# Designing a nanobody against an MmcQ/YjbR family protein

The starting design is a 116-residue nanobody (VHH) that sits against a mostly helical face of an MmcQ/YjbR family DNA-binding protein from a Gemmatimonadota bacterium. All structures and binding outcomes here are computer predictions, not measurements.

Target sequence: MPSFLLNGRFLARFRDNDTVLVLQLATISERDVLMELDPRAFFFTEHYRNYPAVLVRLAEVARPLLIDVVREAWRHVASLPPPRPRKKPARGRKRRERSRGPAAA

Starting binder: QVQLVESGGGLVQPGGRLRLSCAASGFTGPIFLMQWYRQSPGTERELVAAIFIRSGYTDYGDSVKGRFTISRDNAKTTVYLEMNSLKPEDTATYYCSAYQGGRRYWGRGTQVTVSS

Predicted complex (target, then binder):
């Protein structure tokens, strides 16, 4: 599944046949709070230990809570300063998104 | 300038009730999550209740489920904790917490004492 970007920065990605949503958060502490509140729905894998993202089991999360968490992720990413200078680079075939989130484990 | 101010604590008999309030001020944007925690001397801070401010989605610690209710006002700047069927074990300092902008804020706490 493709990554969803906002202003060139990672926001979200589906994993595991669209059963898991990876969401960008502001802090690891925010992930920890979500996991404490609903550990069936919110988790992380070792790949994300030091990265402020939360993984969400879509079959387990209550829809109103999912919407709230997605909106907060959106608000956070939208508040970030522009990525990288827009200096016109000597561009090759680098279609890669520079602000992509962590690679899937 | 961010403040969380708890009120409504006091002394109450077992089986009694209290209503705590936490007034939030000075935030520059919508609050994501507000929570009540409590702490007795010699113990770790314990989650009591949580409310996601936009949706009103709530959750509770196991020890208070069915007895306590968290809610918010229409302006979404004050949260309440309705505490019913109070027990001596509920004696603690109760702290309000808010997450906004990826950061957690704490109030100063209010004392609840349930005499046995």

Numbering is sequential along each chain. In CDR1, binder F32 rests on target E30, D68, V69 and E72, and binder L33 on target L37. In CDR2, F52 covers target L34, L37 and L65, S55 hydrogen-bonds to target D68, R54 lies against target R71, and Y57 meets target A62 and L65. In CDR3, Y99 touches target V33 and hydrogen-bonds to target S29.

Each candidate is built from, and compared with, the best design so far, called the parent. Substitutions are always in the binder.

## Around the target's leucine patch

Once L33I, F52L and G102A are adopted, the binder is predicted to bind far more loosely. The isoleucine meets target V33 instead of L37, the leucine only grazes the target, and the CDR3 alanine, like the glycine before it, hardly engages. The pose shifts, and binder F32 loses target D68 and V69. No single substitution can be blamed from this candidate.

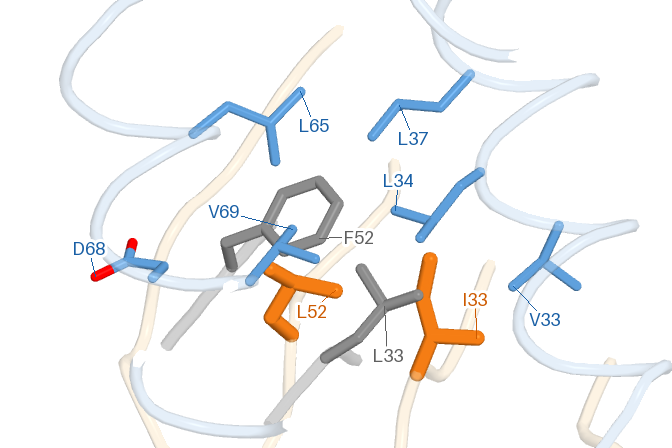
F52L and L33I near target V33, L34, L37 and L65, with old side chains gray, new ones orange and target residues blue. These views use one predicted model apiece and draw its polar contacts as dashes; only those that persist from model to model count as bonds in the text.

Taken on its own, L33A appears to strongly disfavor predicted binding. Alanine cannot reach target L37 as leucine does and has no steady contact. New hydrogen bonds form elsewhere, including binder Y37 to target E36, but apparently do not make up for the lost nonpolar packing.

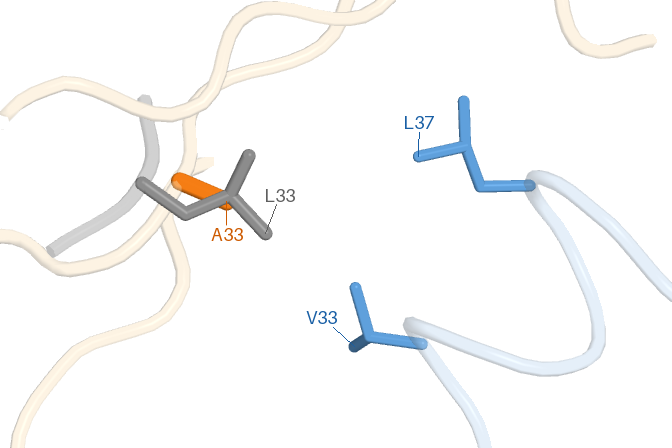
L33A beside target V33 and L37.

With I53P, modelled target engagement improves, and this candidate becomes the parent. Neither residue steadily touches the target. Neighboring binder F52 gains target D68, while binder A50 loses target L37. Proline restricts the backbone and may hold CDR2 in a useful shape, though the contacts alone do not explain the gain.

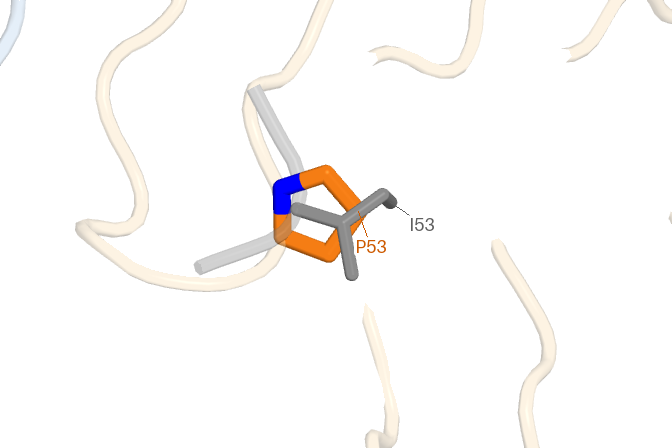
I53P, with no target residue close enough to be drawn.

F52M, within CDR2, heavily disfavors computed binding. Methionine keeps target L65 and D68 but gives up L34 and L37, and the parent's salt bridge from binder R54 to target D68 disappears. A flexible chain seems to cover this patch less well than a broad ring.

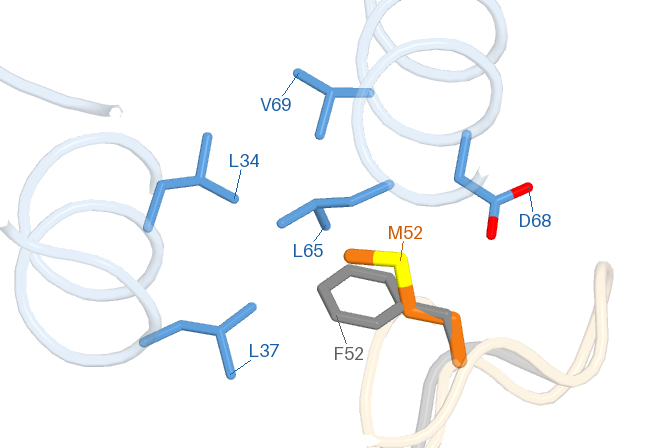
F52M among target L34, L37, L65, D68 and V69.

## CDR2 and the surface around target D68

The next candidate carries S55I, and its predicted affinity falls steeply. Serine's hydroxyl hydrogen-bonds to target D68, whereas the variant has no reliable pose. Isoleucine cannot make that side-chain bond and would put nonpolar bulk beside a carboxylate, a plausible cause.

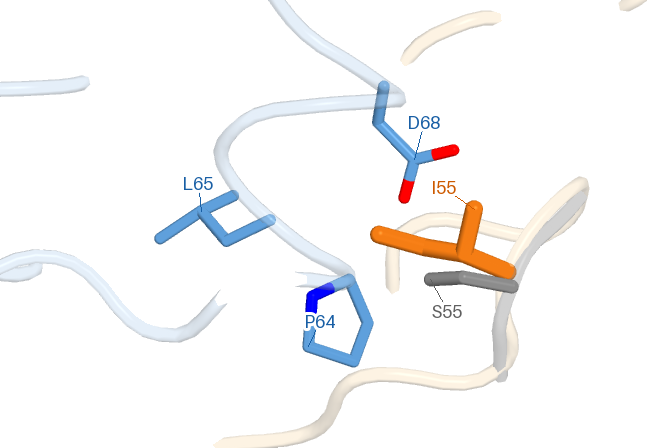
S55I laid onto the parent's pose, near target P64, L65 and D68.

The F52L variant should, by prediction, bind much less tightly than the parent. Like methionine, leucine holds target L65 and D68 while losing L34 and L37, and extra contacts at target E36 and P64 do not rescue it. Being hydrophobic is apparently not enough at position 52.

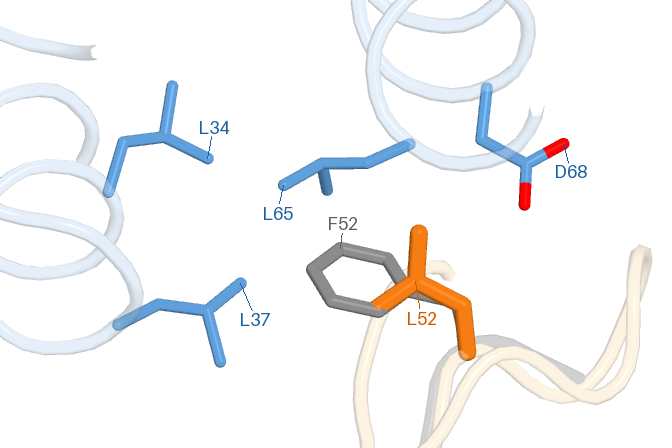
F52L with target L34, L37, L65 and D68.

With S55G in place, the binder is expected to hold the target more loosely. Glycine only brushes target D68, and the pose moves: binder F52 and R54 pick up target E72, while F52 leaves target L34. Since both removing and replacing the serine side chain cost something, its hydrogen bond probably helps set the binder's position.

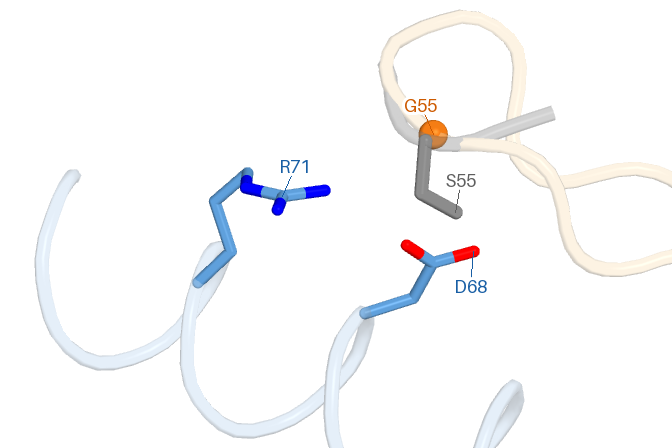
S55G near target D68 and R71, with the parent laid onto the new pose.

Taken together, M34V, F52L and Y57V appear highly unfavorable to modelled binding. No dependable pose emerges. Binder M34, in CDR1, has no steady target contact in the parent, but the other two substitutions strip aromatic rings from around target L65. F52L is already costly alone, so this says little about its companions.

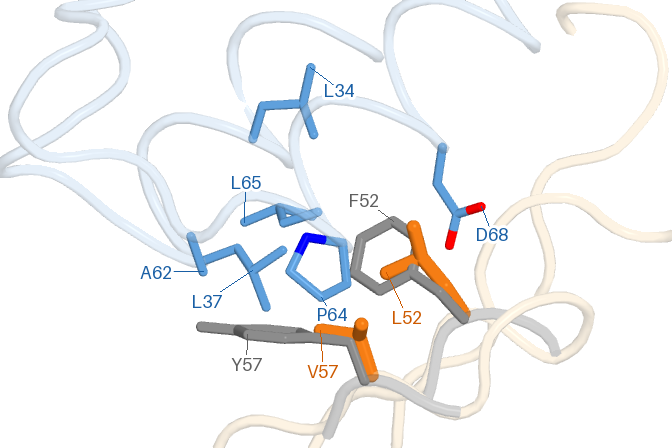
F52L and Y57V with target L34, L37, A62, L65 and D68.

## Where CDR1 meets the target's helices

Under F32N, Q35F and R54Q, predicted engagement is greatly reduced. Again there is no trustworthy pose. In the parent, F32 packs against target D68, V69 and E72, Q35 skims target V33, and R54 pairs with target D68. Losing the ring, losing the charge and adding bulk at position 35 could each contribute.

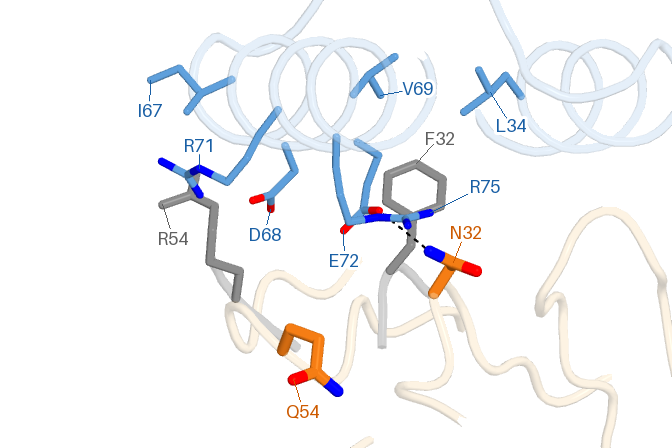
F32N and R54Q near target D68, V69, R71 and E72.

F32M, F52I and Y57L, spanning CDR1 and CDR2, sharply disfavor computed binding. The variant cannot be placed with confidence. The parent's rings cover a strip including target A62, L34, L65 and V69, and all become non-aromatic here. That fits a preference for rings without isolating any one position.

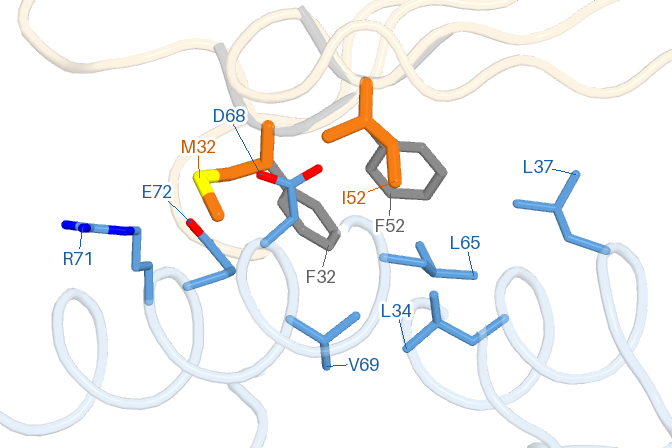
F52I and F32M laid onto the parent's pose, among target L34, L37, L65, V69 and E72.

When the binder is modified by F32W, its predicted affinity falls. Tryptophan keeps target V69 and E72, adds E30 and L34, and hydrogen-bonds to the D68 backbone. However, binder F52 loses target L34 and binder R54 loses its salt bridge. The larger ring may gain its contacts at its neighbors' expense.

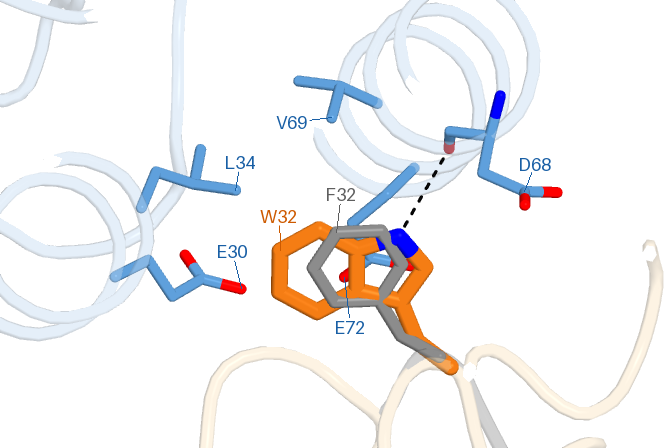
F32W against target E30, L34, D68, V69 and E72.

The F32I variant is expected to bind far less tightly than the parent, and it yields no convincing pose. Short, branched isoleucine probably cannot reproduce the flat face that phenylalanine lays across target D68, V69 and E72.

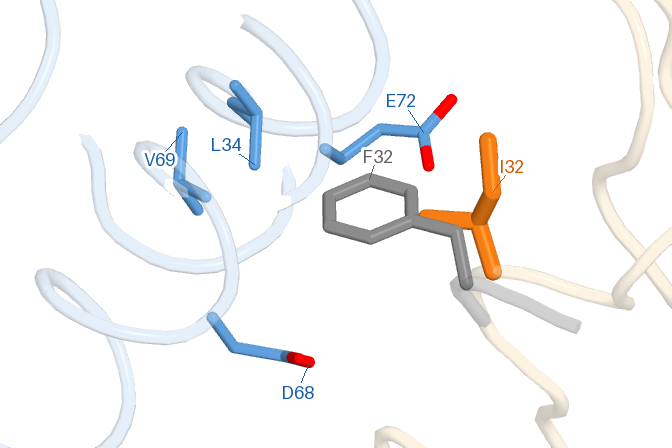
F32I near target L34, D68, V69 and E72.

## CDR3 and the neighboring loops

Once G101D is adopted, the binder is predicted to bind more tightly, making this the new parent. The CDR3 glycine only grazes target E72 and R75, while aspartate packs against R75 and forms a salt bridge with it. That pairing seems to outweigh the nearby negative charge of target E72. Binder L33 also gains target V33.

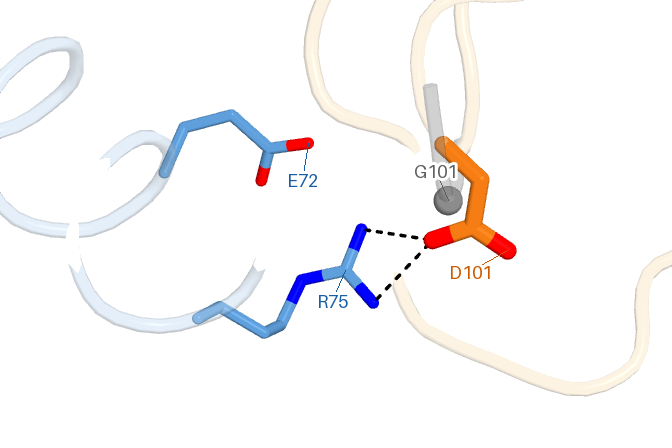
G101D beside target E72 and R75.

As a set, F52Y, D59E and Y99L appear to favor predicted binding, and all are carried forward. Tyrosine preserves a ring on target L34, L65 and D68, though it loses L37. The leucine keeps packing on target E30 and V33 but drops the hydrogen bonds to S29. Position 59 in CDR2 goes from skimming target L37 to sitting near the like-charged D38. Binder D101 gains a backbone hydrogen bond to target E72. These mixed changes do not clearly explain the improvement, and no substitution can be credited individually.

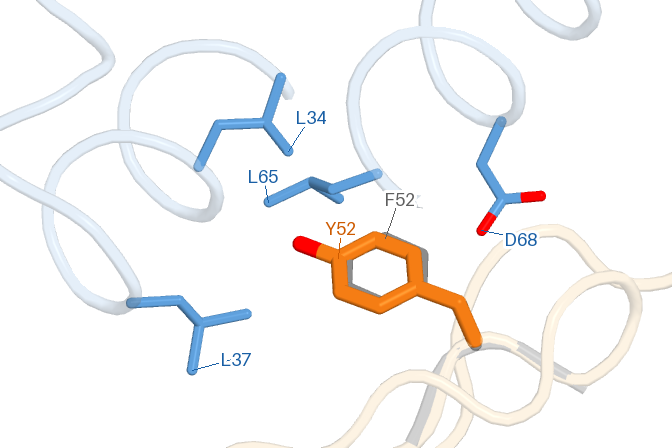
F52Y with target L34, L37, L65 and D68.

With G102W, modelled engagement drops far below the parent's. The glycine's backbone hydrogen-bonds to target T27. Tryptophan instead hydrogen-bonds to target E30 and packs on E30, L34 and E72, but the pose shifts. Binder F32 loses target L34, and binder L47 and A50 lose target L37. The bulky side chain seems to displace established packing.

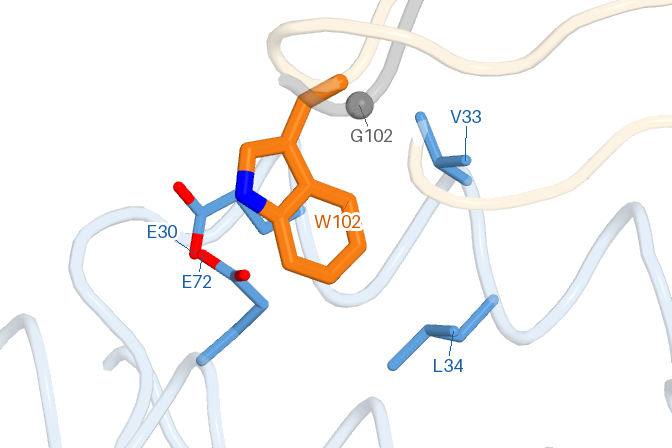
G102W near target E30, V33, L34 and E72, with the parent laid onto the new pose.

F32N, back in CDR1, strongly disfavors predicted binding. Of the phenylalanine's partners, target L34, D68, V69 and E72, asparagine retains only E72. Binder L33 and A50 also leave target L37. A small polar amide is presumably a poor cover for this partly nonpolar surface.

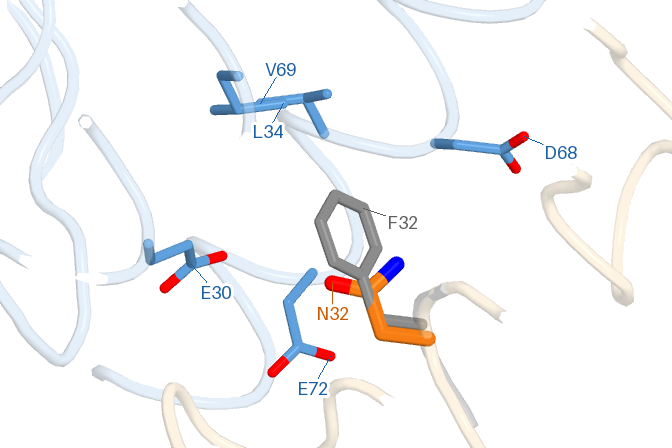
F32N with target E30, L34, D68, V69 and E72.

## What the predictions favor on this target

The best design carries F52Y, I53P, D59E, Y99L and G101D. It has a confidently modelled interface and is predicted to bind far better than the start.

Final binder: QVQLVESGGGLVQPGGRLRLSCAASGFTGPIFLMQWYRQSPGTERELVAAIYPRSGYTEYGDSVKGRFTISRDNAKTTVYLEMNSLKPEDTATYYCSALQDGRRYWGRGTQVTVSS

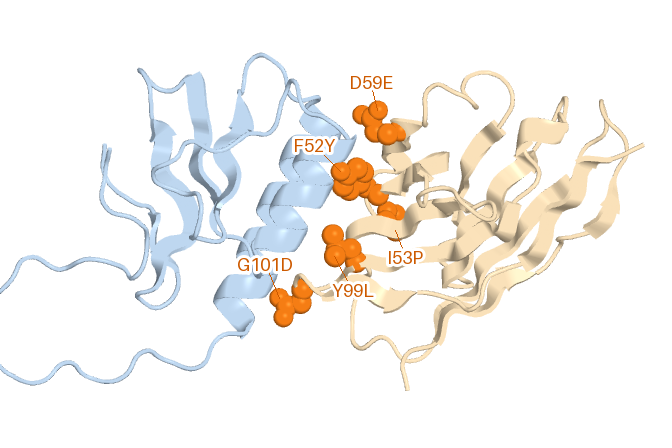
The final complex, with the target pale blue, the binder pale orange and side chains that differ from the start as orange spheres.

The predictions favor aromatic cover over the target's nonpolar patch: phenylalanine at binder position 32 against target L34 and V69, and phenylalanine or tyrosine at 52 against target L34 and L65. Leucine at 33 reaches target L37. Binder Y57 and L99 extend the packing to target A62 and V33, although neither position is tested alone.

Around that core, the favored polar contacts are binder S55 to target D68, with binder R54 pairing to the same carboxylate, and binder D101 to target R75. Proline is favored at 53, possibly for loop shape, and glycine fares best at 102.

The predictions argue against non-aromatic side chains at 32 or 52, shortening 33, removing the hydroxyl at 55, and tryptophan at 32 or 102, where new contacts come at the cost of existing ones.